# Reading the interface between a minibinder and a Selenomonas PIN domain protein

The target was a PIN domain-containing protein from Selenomonas.

Target sequence: MRLYFDCCCYNRPFDDQSQQRIHDESEAILSLINRAAACGDTILDSSILRLEIERISEPVKKAKVQQLHRIASEVITYAPETRRRAEEIRQMTAIHEMDSLHLASAEFGNADVFLTTDMKLLKSCRNAGLHVRVMNPVSYLAEVIEHDGY

Starting minibinder sequence: MKYNIILDVFEGILSEIAKIVANAKSEKDRKKYQKEYDDIANYFLDYYMAFLKRELAEELAAQ

A model of the two together, with the target as the first chain:
Amino acid sequence: MRLYFDCCCYNRPFDDQSQQRIHDESEAILSLINRAAACGDTILDSSILRLEIERISEPVKKAKVQQLHRIASEVITYAPETRRRAEEIRQMTAIHEMDSLHLASAEFGNADVFLTTDMKLLKSCRNAGLHVRVMNPVSYLAEVIEHDGY
Amino acid sequence: MKYNIILDVFEGILSEIAKIVANAKSEKDRKKYQKEYDDIANYFLDYYMAFLKRELAEELAAQ
């Protein structure tokens, strides 16, 4: 499987864990990363992810996200078709520019699943004609565990 | 015991924050970054202990 984690996923383990949803999402993200290392799934990197992470201004937050992001192995390079597809997504939906660039990058890199904890993004992606499945990490982990149980 | 890449990630985070603490330009910043270090160190300890408990339980179940 080829997994594209949104930047918010790399942040989530370092958010306030006192909320059950945030804790569950964090545990799911860390479990999926370990599973990818064990099962040979590919965690995709991209020029768009690197740009967003580089622009983090708070130094400790940047260090946390950078270190977790190092587990990503295959870089999807930005290309003119990435920008053109992102523009199509943004014009056809309510999805904002940065998220549209992430989605276009995931499509261009043949991601099987785009993972995000952003509930507005998840809602906006329903029936949006995207070429990649968009899921919350908890939902995807549950799907993967069910299939492995066979 | 299974390899867990997240343990390496936590160790890398602590190493990088330690550098940020050492290079802090004010006592106010140093105290802030030290607290963030301590918070991550506590999270790492909890994560590591949970991981070890799962590994032991899996070993016992396999006997």

All structures and changes in binding described here were predicted by computation, and none was checked by measurement.

## The two helices and the N-terminal loop

The first trial made Ile20Leu in the starting design, which served as the initial baseline. Ile20, on the binder's first helix, lay against target Pro59 and Val60. Predicted affinity fell sharply. Leucine reached the same pair and binder Glu36 gained a salt bridge to target Lys64, but binder Tyr33 left target Pro59 and binder Tyr47 lost its hydrogen bond to target Asn34. Moving the side chain's branch point may have been enough to reseat the binder.

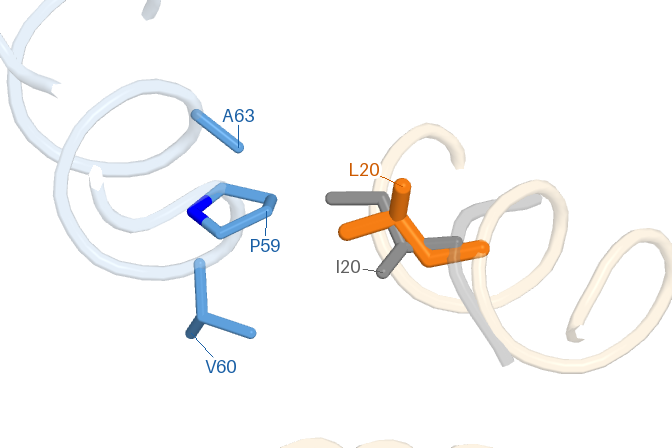
Ile20Leu is shown with the old side chain in gray, the new one in orange, and target Pro59, Val60 and Ala63 in blue. The close-ups each come from a single predicted structure, whose polar contacts are dashed; some don't hold up in repeat predictions, and the text doesn't count them.

Ile6Leu and Ile13Phe came together on the first helix, where Ile6 touched target Leu30 and Ile33, and Ile13 sat among target Phe14, Lys64 and Gln67. The pair underperformed the baseline badly in silico. The variant could not be placed reliably on the target, so crowding by the ring and a poor leucine fit both remained possible causes.

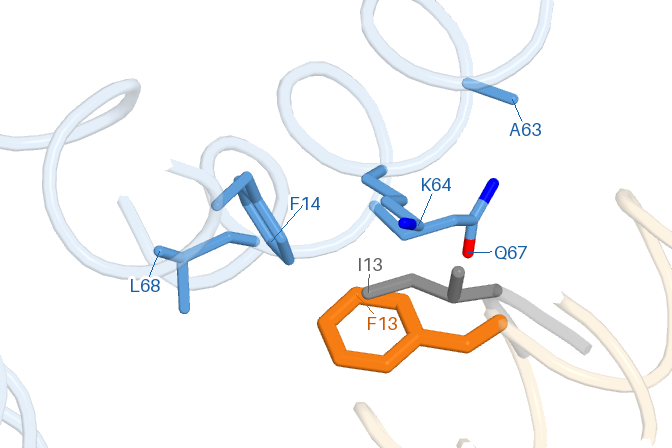
Ile13Phe is shown with target Phe14, Ala63, Lys64, Gln67 and Leu68.

Ile13Leu alone changed that same contact with target Phe14, Lys64 and Gln67. Computed binding held about level, and the baseline stayed. Leucine kept those partners and added target Ala63. Elsewhere, binder Phe10, Glu36 and Tyr43 picked up target Phe14, Lys64 and Gln17, respectively. The site apparently accepted another aliphatic residue of equal size, although the added contacts brought no net benefit.

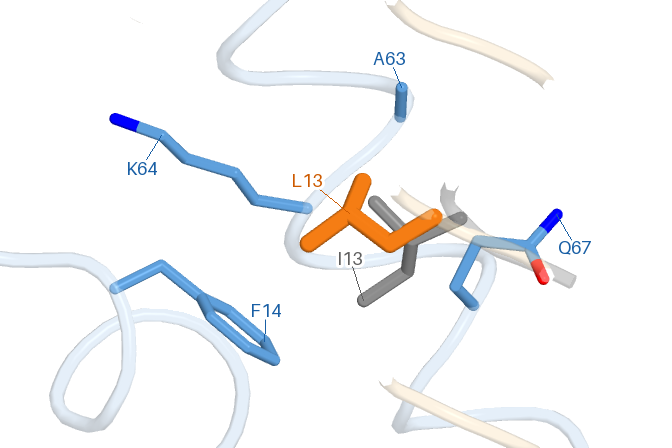
Ile13Leu is shown with target Phe14, Ala63, Lys64 and Gln67.

Glu36Lys reversed a charge on the second helix, where the glutamate rested on target Val60, close to the like charge of target Glu58. The edit was predicted to weaken binding greatly, and no dependable bound arrangement emerged. Target Lys64 was also within reach of this position, so lysine may have traded one repulsion for another while removing a possible salt bridge.

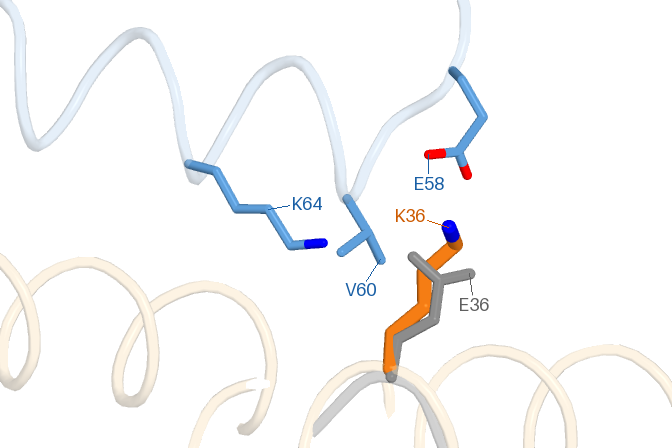
Glu36Lys is shown with target Glu58, Val60 and Lys64, with the variant laid onto the earlier design's pose.

In the binder's N-terminal loop, Asn4Trp replaced a residue that hydrogen-bonded to target Asn34. Computed binding went down steeply, and the binder's position became uncertain. A bulky indole probably could not stand in for a small amide in that polar contact.

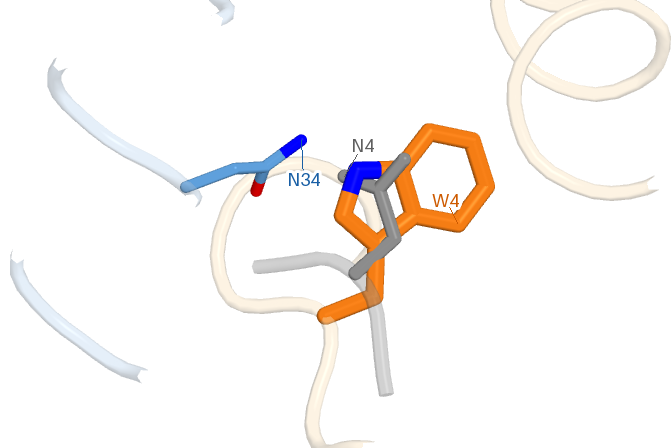
Asn4Trp is shown beside target Asn34.

Ile5Phe and Ile6Pro altered the start of the first helix. Ile5 touched target Asn34 and Ile71 and made a backbone hydrogen bond to that asparagine, while Ile6 covered target Leu30 and Ile33. This variant was predicted to bind far more weakly. Neither new residue held a consistent contact, and binder Tyr47 lost its bond to target Asn34. Proline, which lacks a backbone amide hydrogen, may have disturbed the local geometry, but its effect could not be separated from the phenylalanine's.

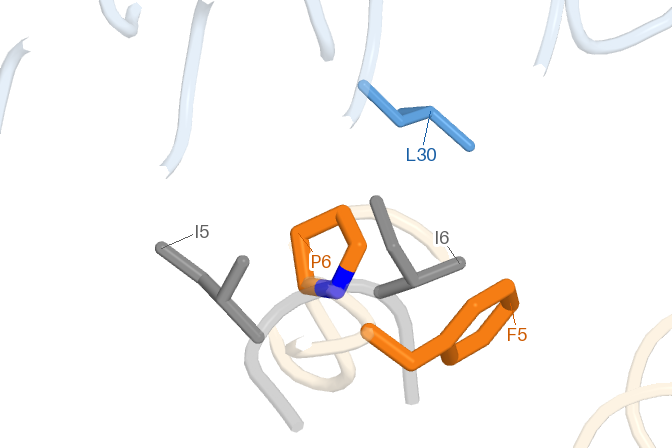
Ile5Phe and Ile6Pro are shown with target Leu30, with the old binder laid onto the new pose.

## The second helix beside the contact face

Tyr48Lys changed a second-helix residue that had no lasting contact with the target. Predicted affinity rose markedly, and the variant became the baseline. Lys48 did not engage the target either, so the contacts did not explain the gain. Lysine favors helices and is comfortable in water, which might have helped the binder's own fold.

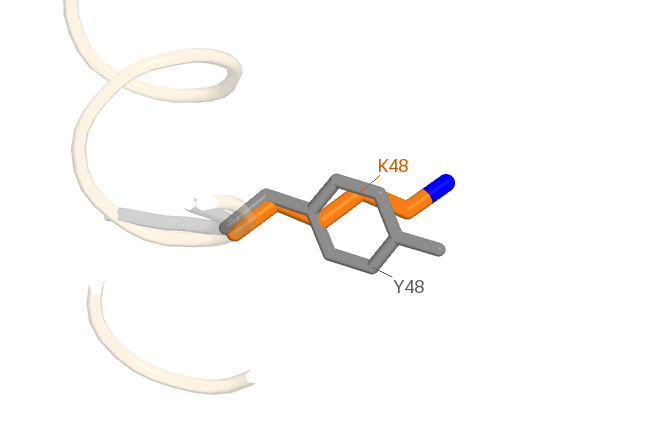
Tyr48Lys is shown with no target residue close enough to be drawn.

On that background came Asn42Gln and Phe44Tyr, also at second-helix positions without a regular target partner. Together they outperformed the baseline in silico, and both were carried forward. Neither new side chain settled against the target, but binder Tyr43 gained a hydrogen bond to the backbone of target Pro13, while a salt bridge from binder Lys32 to target Glu58 disappeared. An indirect adjustment of the helix seemed plausible, though neither edit could be credited alone.

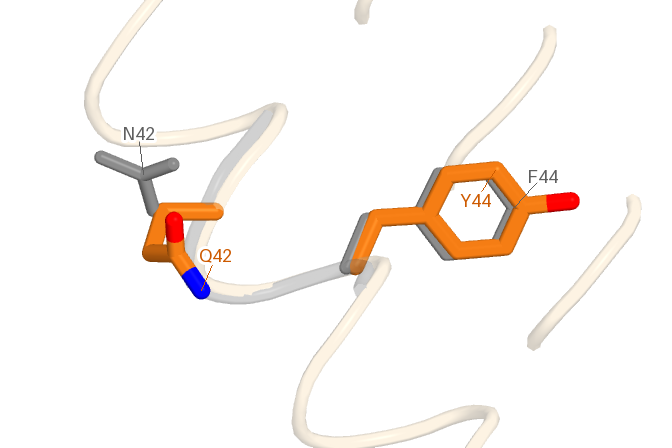
Asn42Gln and Phe44Tyr are shown with no target residue near enough to appear.

## Around target Val60, Gln67 and Phe14

Ile20Trp returned to the binder isoleucine lying over target Pro59 and Val60. Computed binding went far below the baseline's. Tryptophan still met both residues, binder Phe10 reached target Leu30, and salt bridges formed to target Glu58 and Lys64. However, binder Asn4 lost its hydrogen bond to target Asn34, Ile5 lost its packing there, and binder Glu16 left target Gln67. As with leucine, a different shape here seemed to disturb the distant end of the interface.

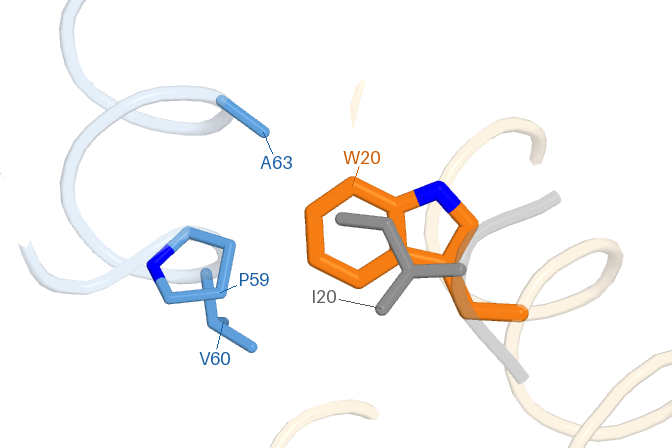
Ile20Trp is shown with target Pro59, Val60 and Ala63.

Tyr33Phe removed the hydroxyl from a second-helix ring that also leaned on target Pro59 and Val60. Predicted affinity was essentially unchanged, and tyrosine was retained. Phenylalanine made the same contacts, suggesting that the ring did the work at this position.

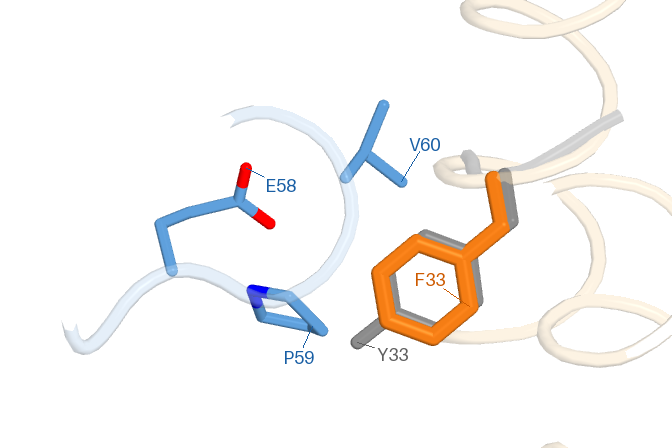
Tyr33Phe is shown with target Glu58, Pro59 and Val60.

Gly12His added a side chain to the first helix where glycine only grazed target Gln67. The edit was predicted to weaken binding. Histidine pressed against that glutamine and binder Lys32 regained its bridge to target Glu58, but binder Tyr43 lost its bond to target Pro13. Accommodating the ring may have cost more than the new contact returned.

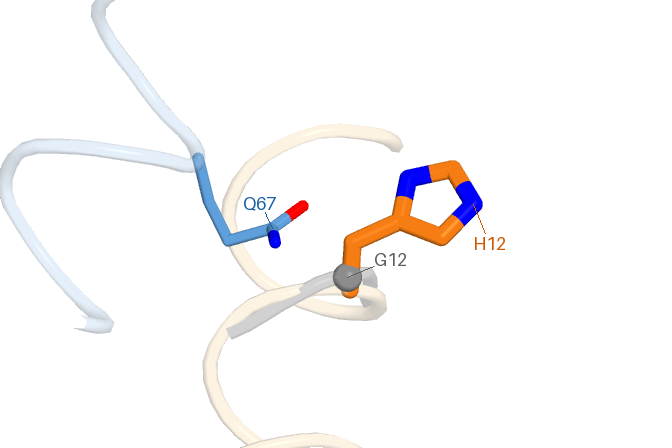
Gly12His is shown beside target Gln67.

Ile40Phe enlarged a second-helix residue that, in the current baseline, touched only target Lys64. Computed binding went up, and the edit joined the baseline. Phe40 reached target Phe14 as well as Lys64, and binder Phe10 now met target Phe14 and Leu30. The larger ring probably filled space between the chains, completing an aromatic cluster around target Phe14.

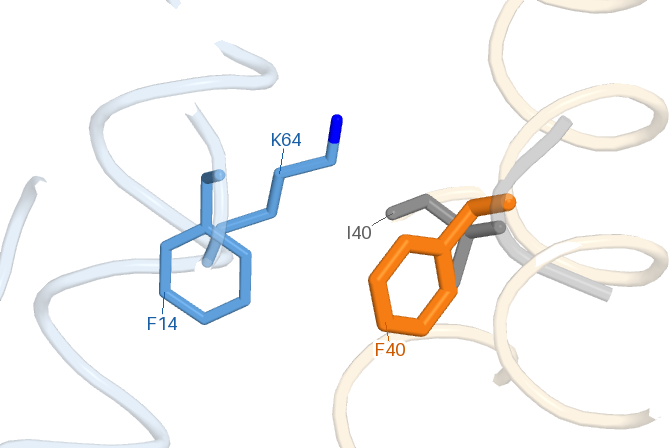
Ile40Phe is shown with target Phe14 and Lys64.

Phe10Val then shortened the first-helix residue that lay against target Phe14 and Leu30. Predicted affinity fell. Valine made no persistent contact, binder Tyr43 lost its bond to target Pro13, and binder Tyr47 let go of target Leu30 and Asn34. The phenylalanine ring likely both covered hydrophobic target surface and braced the tyrosines on the other helix.

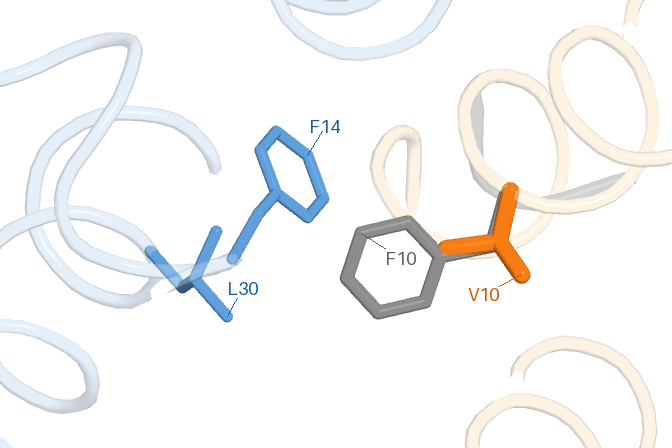
Phe10Val is shown with target Phe14 and Leu30.

Ile13Tyr was paired with Glu36Asn. The isoleucine had contacted target Phe14, Lys64 and Gln67, and the glutamate had sat on target Val60 near Glu58. The variant was predicted to bind much more weakly. Tyr13 kept the old partners and added target Ala63, while Asn36 stayed on Val60 without the charge conflict. Yet binder Ile5 no longer nestled against target Asn34, binder Phe40 left target Lys64, and binder Tyr43 lost its bond to target Pro13. Excess bulk at 13 or loss of the acid at 36 would each have fitted the earlier trials.

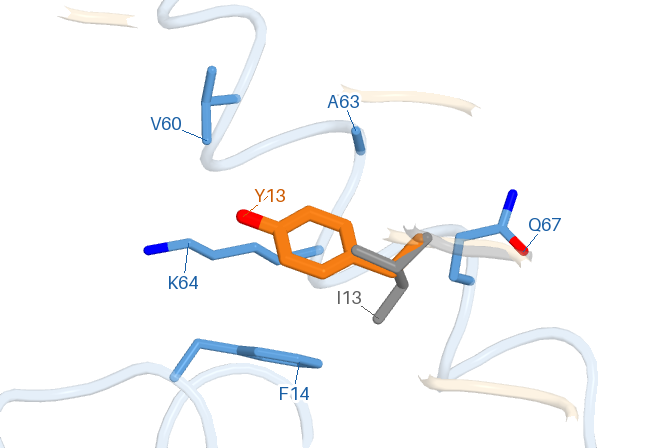
Ile13Tyr is shown with target Phe14, Val60, Ala63, Lys64 and Gln67.

## The rim and the patch around target Asn34

Arg54Lys exchanged basic residues late in the second helix, where arginine just brushed target Glu27. Computed binding stayed about the same, and the edit was not kept. Lysine found no stable partner, which suggested that the arginine's glancing contact had contributed little.

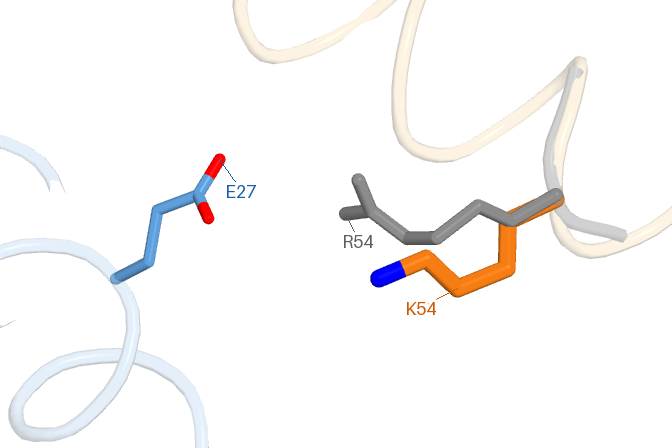
Arg54Lys is shown with target Glu27.

Gly12Arg and Phe40Tyr changed the binder glycine at the edge of target Gln67 and the ring lying on target Phe14 and Lys64. The combination underperformed the baseline in silico. Arg12 lay along target Gln67 and Arg70, bringing positive charges together, while Tyr40 preserved the ring's contacts. Charge repulsion was one plausible cause and a hydroxyl in a hydrophobic cluster another, and the trial did not distinguish them.

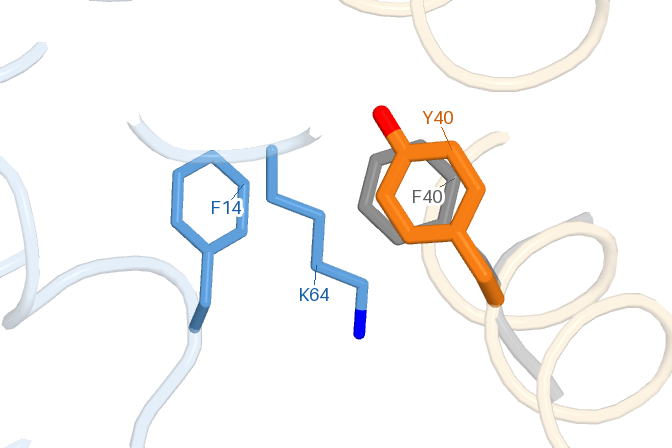
Phe40Tyr is shown with target Phe14 and Lys64.

Gly12Asp came with Ser15Pro in the first helix, where the glycine skimmed target Gln67 and the serine had no consistent partner. Predicted affinity hardly moved, leaving the baseline in place. Asp12 remained marginal to Gln67, Pro15 stayed off the target, and binder Lys32 bridged to target Glu58. Position 12 apparently did not require glycine, and an acid may have suited nearby target Arg70. Proline usually strains a helix, so opposing effects could also have cancelled.

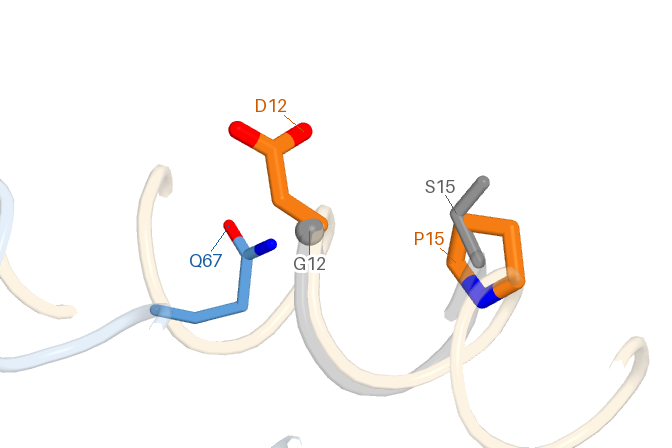
Gly12Asp and Ser15Pro are shown with target Gln67.

Ile5Leu and Ile6His replaced the binder isoleucines that met target Asn34 and Ile71, and target Leu30 and Ile33, respectively. Computed binding went down heavily. Leu5 kept the backbone hydrogen bond and the Ile71 contact but lost the packing against Asn34. His6 touched target Leu30, Ile33 and Asn34, and hydrogen-bonded to Asn34 and the Leu30 backbone. Meanwhile, binder Phe10 and Tyr47 came off Leu30, and binder Tyr43 lost its bond to target Pro13. Whichever edit was responsible, the new polar bonds seemed a poor exchange for hydrophobic packing.

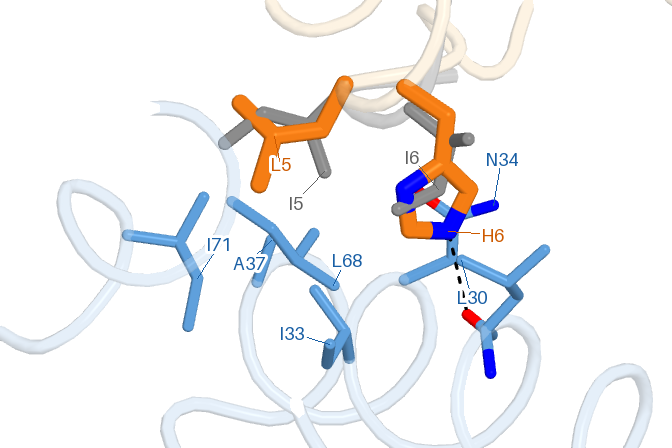
Ile5Leu and Ile6His are shown with target Leu30, Ile33, Asn34, Ala37, Leu68 and Ile71.

Arg54Glu reversed the charge of the binder residue at the fringe of target Glu27. The variant performed on a par with the baseline in silico and was not adopted. Glutamate formed no regular contact, and together with the lysine result this implied that charge mattered little here.

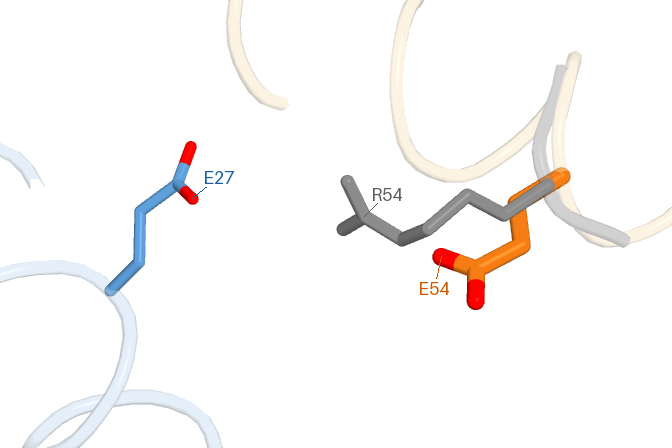
Arg54Glu is shown with target Glu27.

## The whole interface

The best design carried Ile40Phe, Asn42Gln, Phe44Tyr and Tyr48Lys. It was predicted to bind far more tightly than the starting design, and its interface was modelled with confidence.

Final minibinder sequence: MKYNIILDVFEGILSEIAKIVANAKSEKDRKKYQKEYDDFAQYYLDYKMAFLKRELAEELAAQ

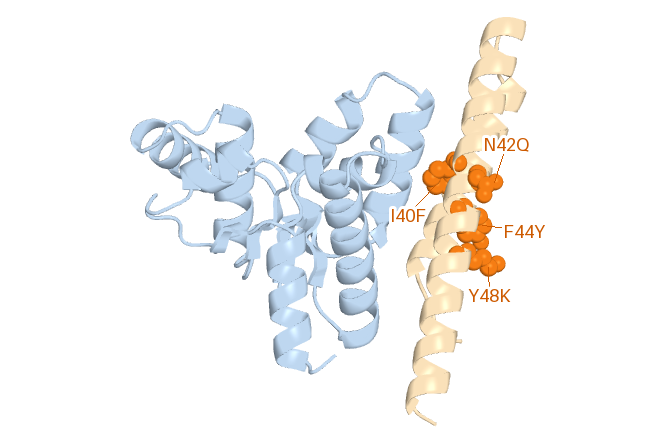
The final complex is shown with the target in pale blue, the binder in pale orange, and side chains that differ from the start as orange spheres.

The predictions favored a closely fitted hydrophobic stripe along the binder's first helix: isoleucines at 5 and 6 against target Ile71, Leu30 and Ile33, isoleucine or leucine at 13 against target Phe14, Lys64 and Gln67, and isoleucine at 20 over target Pro59 and Val60. Binder Val9, Glu16 and Ile17 also lined this face but were never varied. Phenylalanines were preferred at binder positions 10 and 40, around target Phe14, and either tyrosine or phenylalanine served at 33.

Polar contacts framed that core in the best model. Binder Asn4, Tyr47 and the Ile5 backbone hydrogen-bonded to target Asn34, and binder Tyr43 to the backbone of target Pro13. Glutamate remained the favored residue at binder position 36 despite nearby target Glu58. Away from the contact face, the predictions preferred lysine at 48 and the Gln42 and Tyr44 pair, and were indifferent to the charge at 54.

On the binder, the predictions argued against tryptophan at 4, valine at 10, histidine at 12, leucine or tryptophan at 20, and lysine at 36. Replacements at 5 and 6, aromatics at 13, Arg12, Asn36 and Tyr40 were also disfavored, though only in paired edits. Added salt bridges or hydrogen bonds did not reliably raise predicted affinity, and the favored designs kept both the hydrophobic fit and the network around target Asn34 intact.